The target was an SCP2 domain-containing protein from Bacillales.

Target sequence: MSEQVTNASLAEIKQYIEKELNENPAPIADVNVVYQFDLTGDEEDSFQLQLNGGQAKVVPTSETTADCTLVMSADSFRKFLTGKLSGTVAFMTGKLKIKGELAKAMKLEQILKQYNING

Starting antibody Fv, numbered sequentially along each chain: VH: EVQLVESGGGLVQPGGSLRLSCAASGFTFSYYFMNWVRQAPGKGLEWVGEIQAKDLDSTTHYAESVKGRFTISRDDSKNSLYLQMNSLKTEDTAVYYCARLGGYIEDDDGDDGDNIPWGQGTTVTVSS VL: DIVMTQTPLSLSVTPGQPASISCKSSQSFDDDDDDYDLNWVLQKPGQSPQRLIYEISNRASGVPDRFSGSGSGTDFTLKISRVEAEDVGVYYCMQIGLYTTFGQGTKLEIK

Modelled complex:
């Protein structure tokens, strides 16, 4: 289903997320949240998804303090995006760690389900 | 300092009811999933159920052995977790612990999820 | 319906010697199923349980480095490199997911 995200590089995934959210801004129209992803393991990375008034921007971390940081492995991140890893279960098992409010992380999951990213 | 203190245990007849409480302190209680775990005399640990954080509508899950008889609830304004036990059976005799088994939120100044102690337990005896 | 099976159920160890406890799950935790993870819990005599290891191999705060966890798939191991008198108690593996399950426990005693 979301096989392309599963096999894509992080750079490709970042571009895809930014593109999809900006091409269909309705689900993020009223969302003003800076999300940060701190990816661990073999594909270490840190970047922000900045949502502001129906616009999405993916930038390297260091520019803006995030409202919610999701800490997970890159493999878990791909599964999270494709709907193959429940955010609630990931939080319980330690595959998802949160800095900030859990509700914001779960809201992001709900938003992403409205796009082709999760299938 | 993170603390979990159970209370409300006692002696009850089969078919009876009992309500356990767990008072939490030292962390932002509303952020976390909470669990009940029990231990029958001379036996191992058995998970009873969980209640999710307020932000997830406090959704509950139960072990099959207690489903339909036990109800977990929380009152975030009182930092309290509850276990309502109905239709009690002799096999429900145990020490009941409240615990924070998983979940990690770094901004909580109280503690992280990797070193939260369990409560001391409260004893429920179901006997004629 | 995950079943966690520990071996041995009882272990008697000379102080200073290593100990190893095995935990096998009825379902794999690898690859296509990230919905579950494995922890280790110690219950010392007369005490409440305490977490030793989370996420298979990470020591909880304050746990001595002689404790280590490892494993993948269905097979997980807790090792104590040098057993001390304070290590006596019952060790449980615990899988965490939508539902939580404990192994039967392994009682560690000093010989």
């Amino acid at each position: 289903m979301s096989e392309q995200v599963t096999n894509a590089s992080l750079a490709e995934i970042k571009q895809y997320i930014e593109k999809e959210l900006n091409e269909n801004p309705a689900p993020i129209a009223d969302v003003n949240v800076v999300y940060q992803f701190d990816l661990t393991g073999d594909e270490e990375d840190s970047f922000q998804l900045q949502l502001n008034g129906g616009q999405a921007k993916v930038v390297p971390t260091s520019e803006t303090t995030a409202d919610c940081t999701l800490v997970m492995s890159a493999d878990s991140f791909r599964k999270f995006l494709t709907g193959k890893l429940s955010g609630t279960v990931a939080f319980m098992t330690g595959k998802l760690k949160i800095k900030g409010e859990l509700a914001k992380a779960m809201k992001l999951e709900q938003i992403l389900k409205q796009y082709n990213i999760n299938g | 300092e993170v603390q979990l203190v159970e209370s409300g245990g006692g002696l009850v007849q089969p078919g009876g009811s009992l309500r356990l409480s767990c008072a939490a302190s030292g962390f932002t209680f509303s952020y976390y999933f909470m669990n009940w775990v029990r231990q029958a005399p001379g036996k191992g640990l058995e998970w009873v159920g969980e209640i999710q954080a307020k932000d997830l509508d406090s959704t509950t899950h139960y072990a099959e052995s207690v489903k339909g008889r036990f109800t977990i609830s929380r009152d975030d304004s009182k930092n309290s977790l509850y276990l309502q036990m109905n239709s009690l059976k002799t096999e429900d005799t145990a020490v009941y612990y409240c615990a924070r088994l998983g979940g990690y939120i770094e901004d909580d100044d109280g503690d992280d999820g990797d070193n939260i102690p369990w409560g001391q337990g409260t004893t429920v005896t179901v006997s004629s | 319906d995950i079943v966690m099976t520990q071996t041995p159920l009882s272990l008697s160890v000379t102080p200073g010697q290593p100990a190893s406890i095995s935990c096998k799950s009825s379902q794999s935790f690898d690859d296509d199923d990230d919905d579950y993870d494995l922890n280790w819990v110690l219950q010392k005599p007369g005490q409440s349980p305490q977490r030793l290891i989370y996420e298979i191999s990470n020591r909880a705060s304050g746990v001595p480095d002689r404790f280590s966890g490892s494993g993948s798939g269905t097979d997980f191991t807790l090792k104590i490199s040098r057993v001390e008198a304070e290590d006596v108690g019952v060790y449980y593996c615990m899988q965490i997911g939508l539902y939580t399950t404990f192994g039967q426990g392994t009682k560690l005693e000093i010989k």

All structures and outcomes here were computed rather than measured, so each verdict on binding is a prediction drawn from a modeled interface.

Round 1 made the edit L:D31→P in CDR-L1 (L: and H: mark the binder's light and heavy chains; target residues have no prefix). It scored level with the starting design, which remained the baseline. The backbone of L:D31 had hydrogen-bonded to K79, whereas proline only grazed it. Contacts from L:D34 and L:Y36 to K95 also disappeared, at no evident net cost.

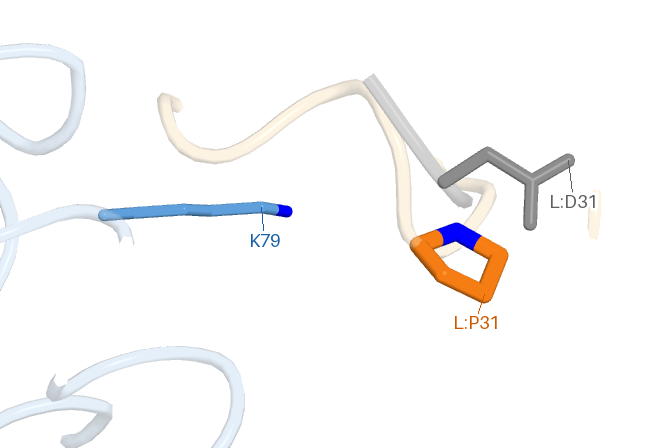
L:D31→P beside K79, with the old side chain gray, the new one orange and the target blue. In every panel, a dashed line is a polar contact in that particular model; the text follows the consensus of the predictions, so the two can differ.

Round 2 combined H:G102→W and H:I105→L in CDR-H3 with L:E55→T in CDR-L2, and scored far below the baseline. Previously, H:G102 had brushed M92, H:I105 had packed against F91 and I98, and L:E55 had formed a salt bridge with K97. The variant could not be placed reliably, so added bulk, altered branching and lost charge all remained possible causes.

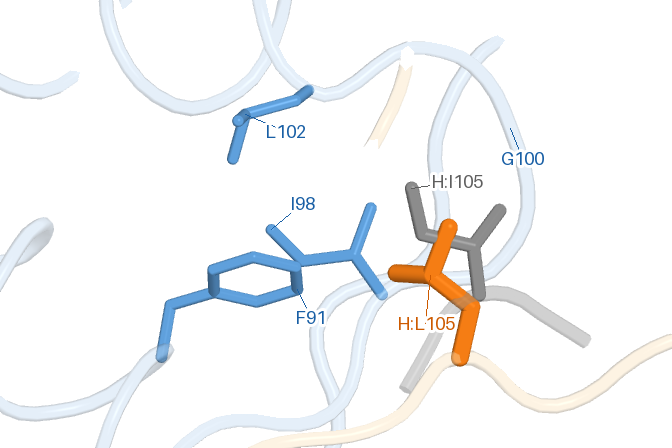
H:I105→L among F91, I98, G100 and L102.

In round 3, L:D31→G was about even with the baseline and was not kept. The backbone hydrogen bond to K79 was lost, while L:D32 gained a salt bridge with K84. Since both rigid proline and flexible glycine were tolerated, this position appeared to demand little.

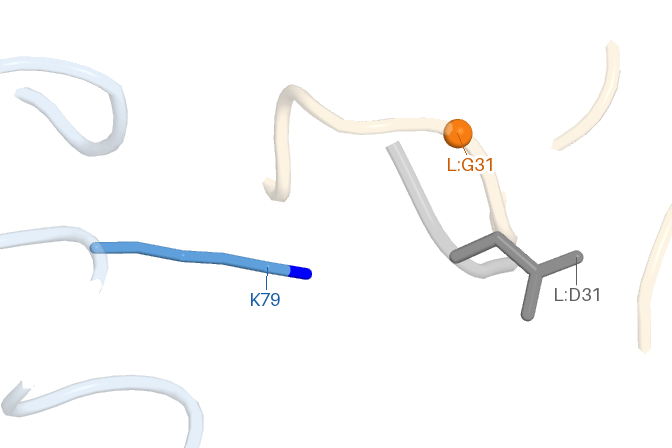
L:D31→G next to K79.

Round 4 paired H:D55→Q in CDR-H2 with H:D107→Y in CDR-H3, and the calculation strongly disfavored it. H:D55 had rested against A103, while H:D107 had lain along K99 and hydrogen-bonded to the G100 backbone. No dependable pose emerged. Removing two carboxylates near a lysine-rich surface may have hurt, though neither edit was tested alone.

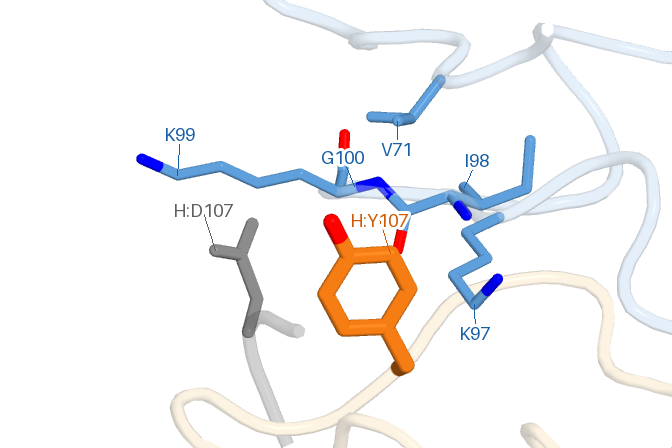
H:D107→Y, overlaid on the earlier pose, near V71 and K97 through G100.

Round 5 tried H:F33→V in CDR-H1, which was inferior by the score. The phenylalanine had spanned T88, F91 and M92, a largely hydrophobic patch on a target helix. With valine, the binding geometry became uncertain. This single edit suggested that hydrophobicity alone was insufficient and that the ring's reach or flat face mattered.

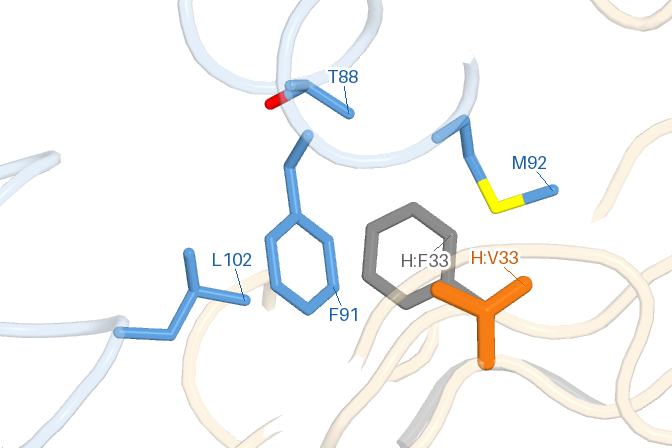
H:F33→V, overlaid on the earlier pose, with T88, F91, M92 and L102.

In round 6, H:F33→H and the CDR-H3 edit H:Y104→E were together predicted to weaken binding greatly. H:Y104 had leaned on K97 and shared a backbone hydrogen bond with I98. Glutamate might seem a natural partner for lysine, but it lacks a ring to cover the lysine's carbon chain, and histidine is more polar than phenylalanine. Without a trustworthy structure, either explanation stayed tentative.

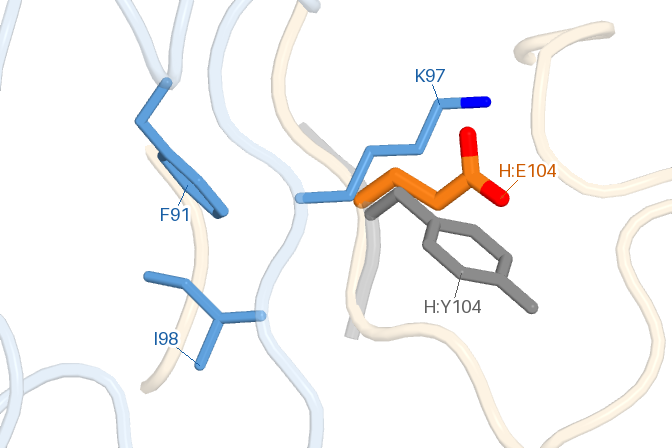
H:Y104→E near F91, K97 and I98.

Round 7 introduced H:F33→L, H:E106→D and L:D34→I, scoring far below the baseline. In CDR-H3, H:E106 had contacted K99 and bonded to the I98 backbone; in CDR-L1, L:D34 had touched K95 and formed a salt bridge with K79. The new contacts were unresolved. Losing a ring, a methylene group or a charge could each have contributed.

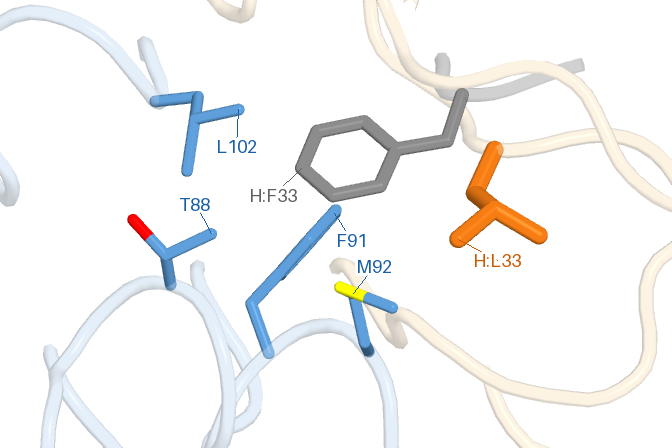
H:F33→L facing T88, F91, M92 and L102.

Round 8, H:I116→Q in CDR-H3, left the score essentially unchanged, and the baseline stood. Neither residue made a lasting target contact, which probably explained the tolerance. Elsewhere, L:D34 stopped packing against K79.

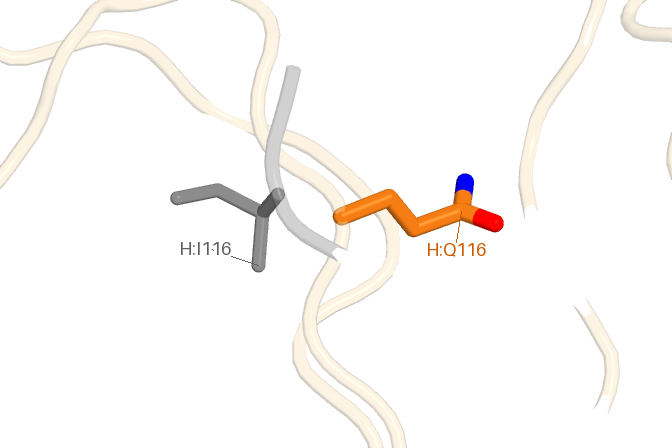
H:I116→Q, with no target residue close enough to draw.

Round 9 joined H:L56→H in CDR-H2 to H:G102→P and was heavily disfavored by the calculation. The leucine had nestled against L102 and M106, nonpolar partners that would probably suit histidine poorly. Proline might also have distorted CDR-H3, but the variant yielded no reliable arrangement to inspect.

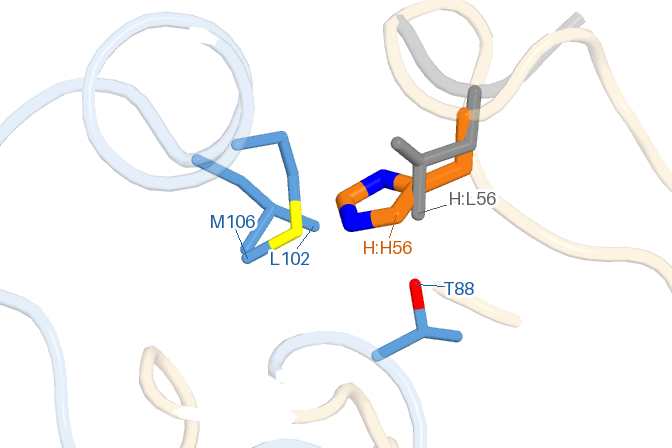
H:L56→H, overlaid on the earlier pose, beside T88, L102 and M106.

Round 10 tested H:L56→V, which scored above the baseline and replaced it. Where leucine had contacted both L102 and M106, valine packed against M106. The contacts did not explain the gain, although a compact, still nonpolar side chain may have let the loop settle more comfortably.

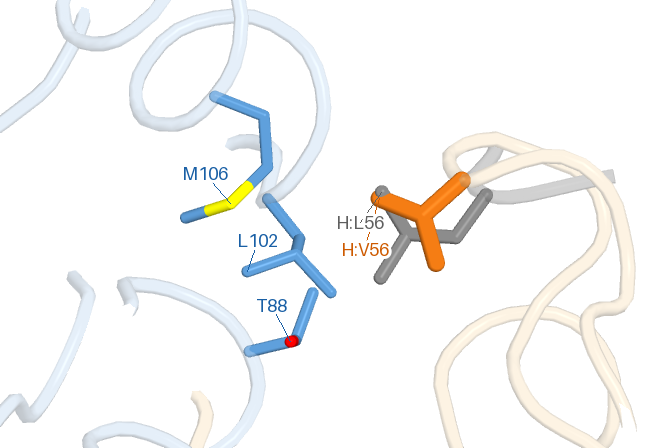
H:L56→V beside T88, L102 and M106.

In round 11, H:Y104→N scored below this new baseline. The backbone hydrogen bond with I98 survived, but the packing against K97 was lost. That separated the position's two roles: the backbone could pair with the target strand without tyrosine, while covering K97 apparently needed the larger side chain.

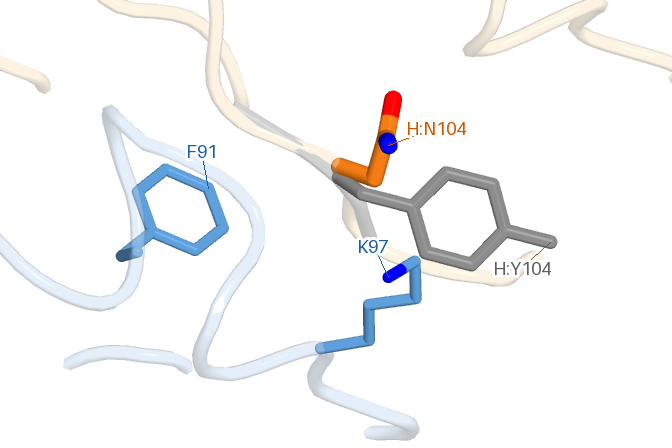
H:Y104→N with F91 and K97.

Round 12 brought together H:Y32→F, H:D55→G and L:Y36→D, and was far inferior by the score. H:Y32 in CDR-H1 had only skimmed F91, H:D55 had met A103, and L:Y36 in CDR-L1 had hydrogen-bonded through its backbone to K95. The complex could not be modeled with confidence. Altered loop shapes were plausible, but no single edit could be blamed.

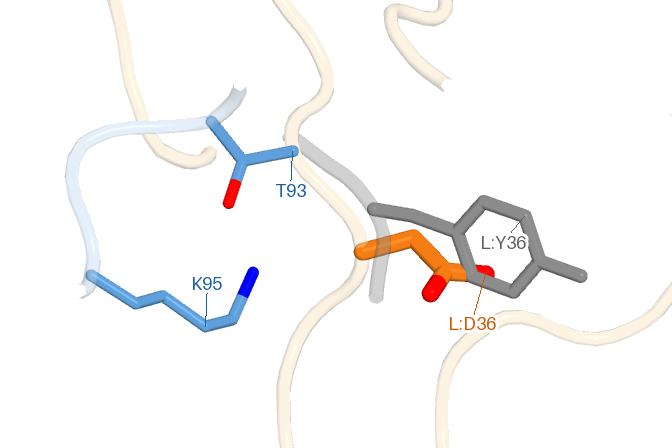
L:Y36→D near T93 and K95.

Round 13, H:D55→W with H:G102→V, was predicted to weaken binding. Tryptophan exchanged the A103 contact for F91, I98, L102 and M106, and valine pressed against M92. H:Y31 and H:I105 also gained packing with L102, but H:F33 lost it, and the salt bridge from L:E55 to K97 broke. The added hydrophobic contact seemed to have displaced more valuable interactions.

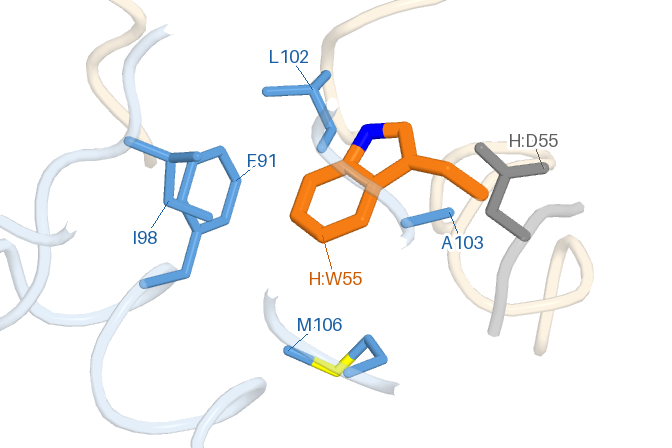
H:D55→W among F91, I98, L102, A103 and M106.

In round 14, L:L98→Y in CDR-L3 roughly tied the baseline and was not carried forward. Both side chains sat against V89, so the larger ring apparently offered nothing extra.

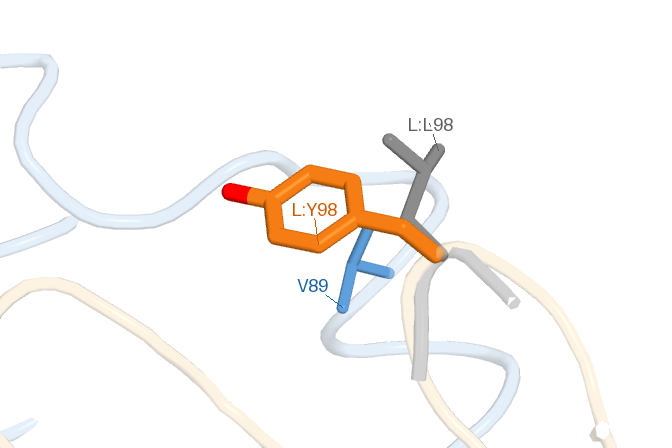
L:L98→Y next to V89.

Round 16 followed an intervening trio: round 15's H:I105→T, L:Y36→T and L:I56→V, which scored far below the baseline. Threonine retained isoleucine's branching but put a hydroxyl where F91 and I98 had met a nonpolar side chain. This was a plausible cause, though L:Y36 had bonded to K95 and could also have mattered. L:I56 in CDR-L2 had made no persistent contact, and the variant's own pose was uncertain.

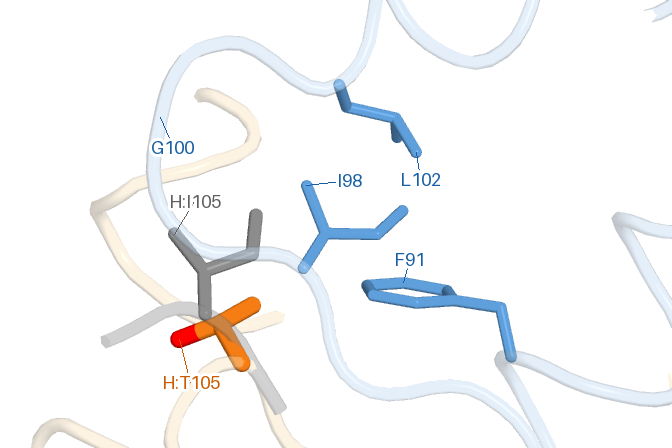
H:I105→T among F91, I98, G100 and L102.

Round 16 paired H:E106→I with H:D112→N, both in CDR-H3. The calculation favored the pair, and it became the baseline. Isoleucine preserved the backbone bond with I98 and extended the packing from K99 to V71, K97 and I98, while H:N112, previously out of contact, just reached K97. H:G103 gained a backbone bond with M92, and H:Y104 met G94. Isoleucine suits strand geometry and can lie against lysine's carbon chain, but its contribution was not isolated.

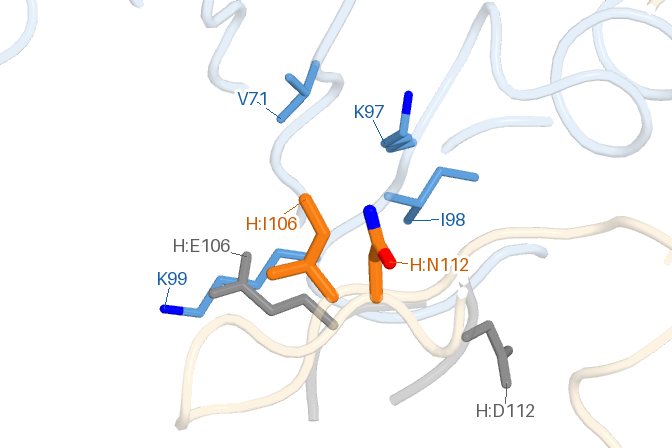
H:E106→I and H:D112→N with V71, K97, I98 and K99.

Round 17 combined H:Y31→K in CDR-H1, H:D114→Y in CDR-H3 and L:D32→S in CDR-L1. It was superior by the score, and all three were kept. H:Y31 had lightly touched F91, E101 and L102; the lysine grazed F91 and G100. H:Y114 newly brushed G94, and L:S32 gave up a salt bridge with K79. H:D107 recovered its contacts with K99 and G100, absent in the preceding baseline, while the recent H:G103 and H:Y104 contacts vanished. These exchanges did not clearly account for the improvement.

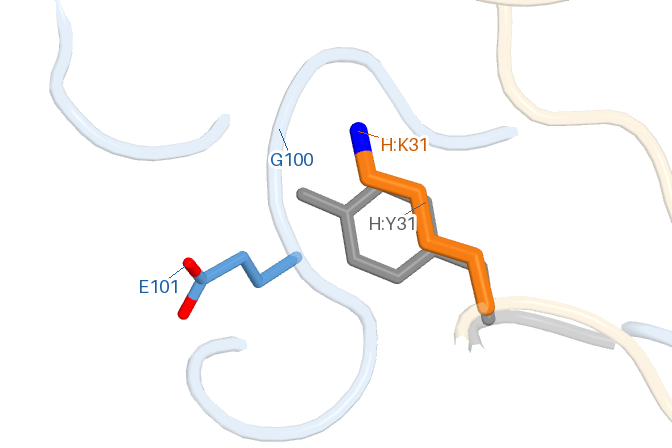
H:Y31→K near G100 and E101.

The round 17 design was the best overall and scored far above the start, with a confidently modeled interface. It carried H:Y31→K, H:L56→V, H:E106→I, H:D112→N, H:D114→Y and L:D32→S.

Final design: VH: EVQLVESGGGLVQPGGSLRLSCAASGFTFSKYFMNWVRQAPGKGLEWVGEIQAKDVDSTTHYAESVKGRFTISRDDSKNSLYLQMNSLKTEDTAVYYCARLGGYIIDDDGDNGYNIPWGQGTTVTVSS VL: DIVMTQTPLSLSVTPGQPASISCKSSQSFDDSDDDYDLNWVLQKPGQSPQRLIYEISNRASGVPDRFSGSGSGTDFTLKISRVEAEDVGVYYCMQIGLYTTFGQGTKLEIK

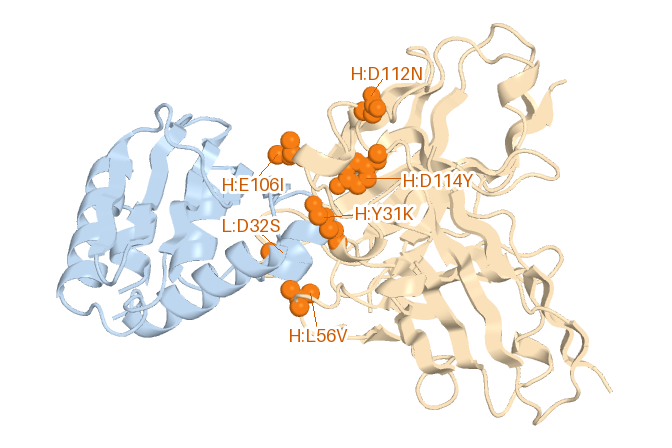
The final complex, with the target pale blue, the binder pale orange and side chains that differ from the start as orange spheres.

The predictions favored a CDR-H3 that paired its backbone with I98 through H:104 and H:106. The preferred side chains were an aromatic at H:104 over K97, isoleucines at H:105 and H:106 against F91, V71 and the K97–K99 strand, and aspartate at H:107 near G100. Against the helices, they favored phenylalanine at H:33, aspartate at H:55 beside A103, and compact valine at H:56, which in the final model reached T88, L102 and M106.

The light chain supplied nonpolar L:I96 against M92 and acidic partners for the lysines: L:E55 paired with K97, while L:D35 paired with K95 and hydrogen-bonded to A90 and T93. L:31, L:98 and H:116 tolerated the substitutions tried. The clearest changes to avoid were smaller, nonaromatic residues at H:33 and H:104. Combined edits also argued, less directly, against polar residues at H:56 or H:105 and against replacing H:G102, H:D55 or L:Y36.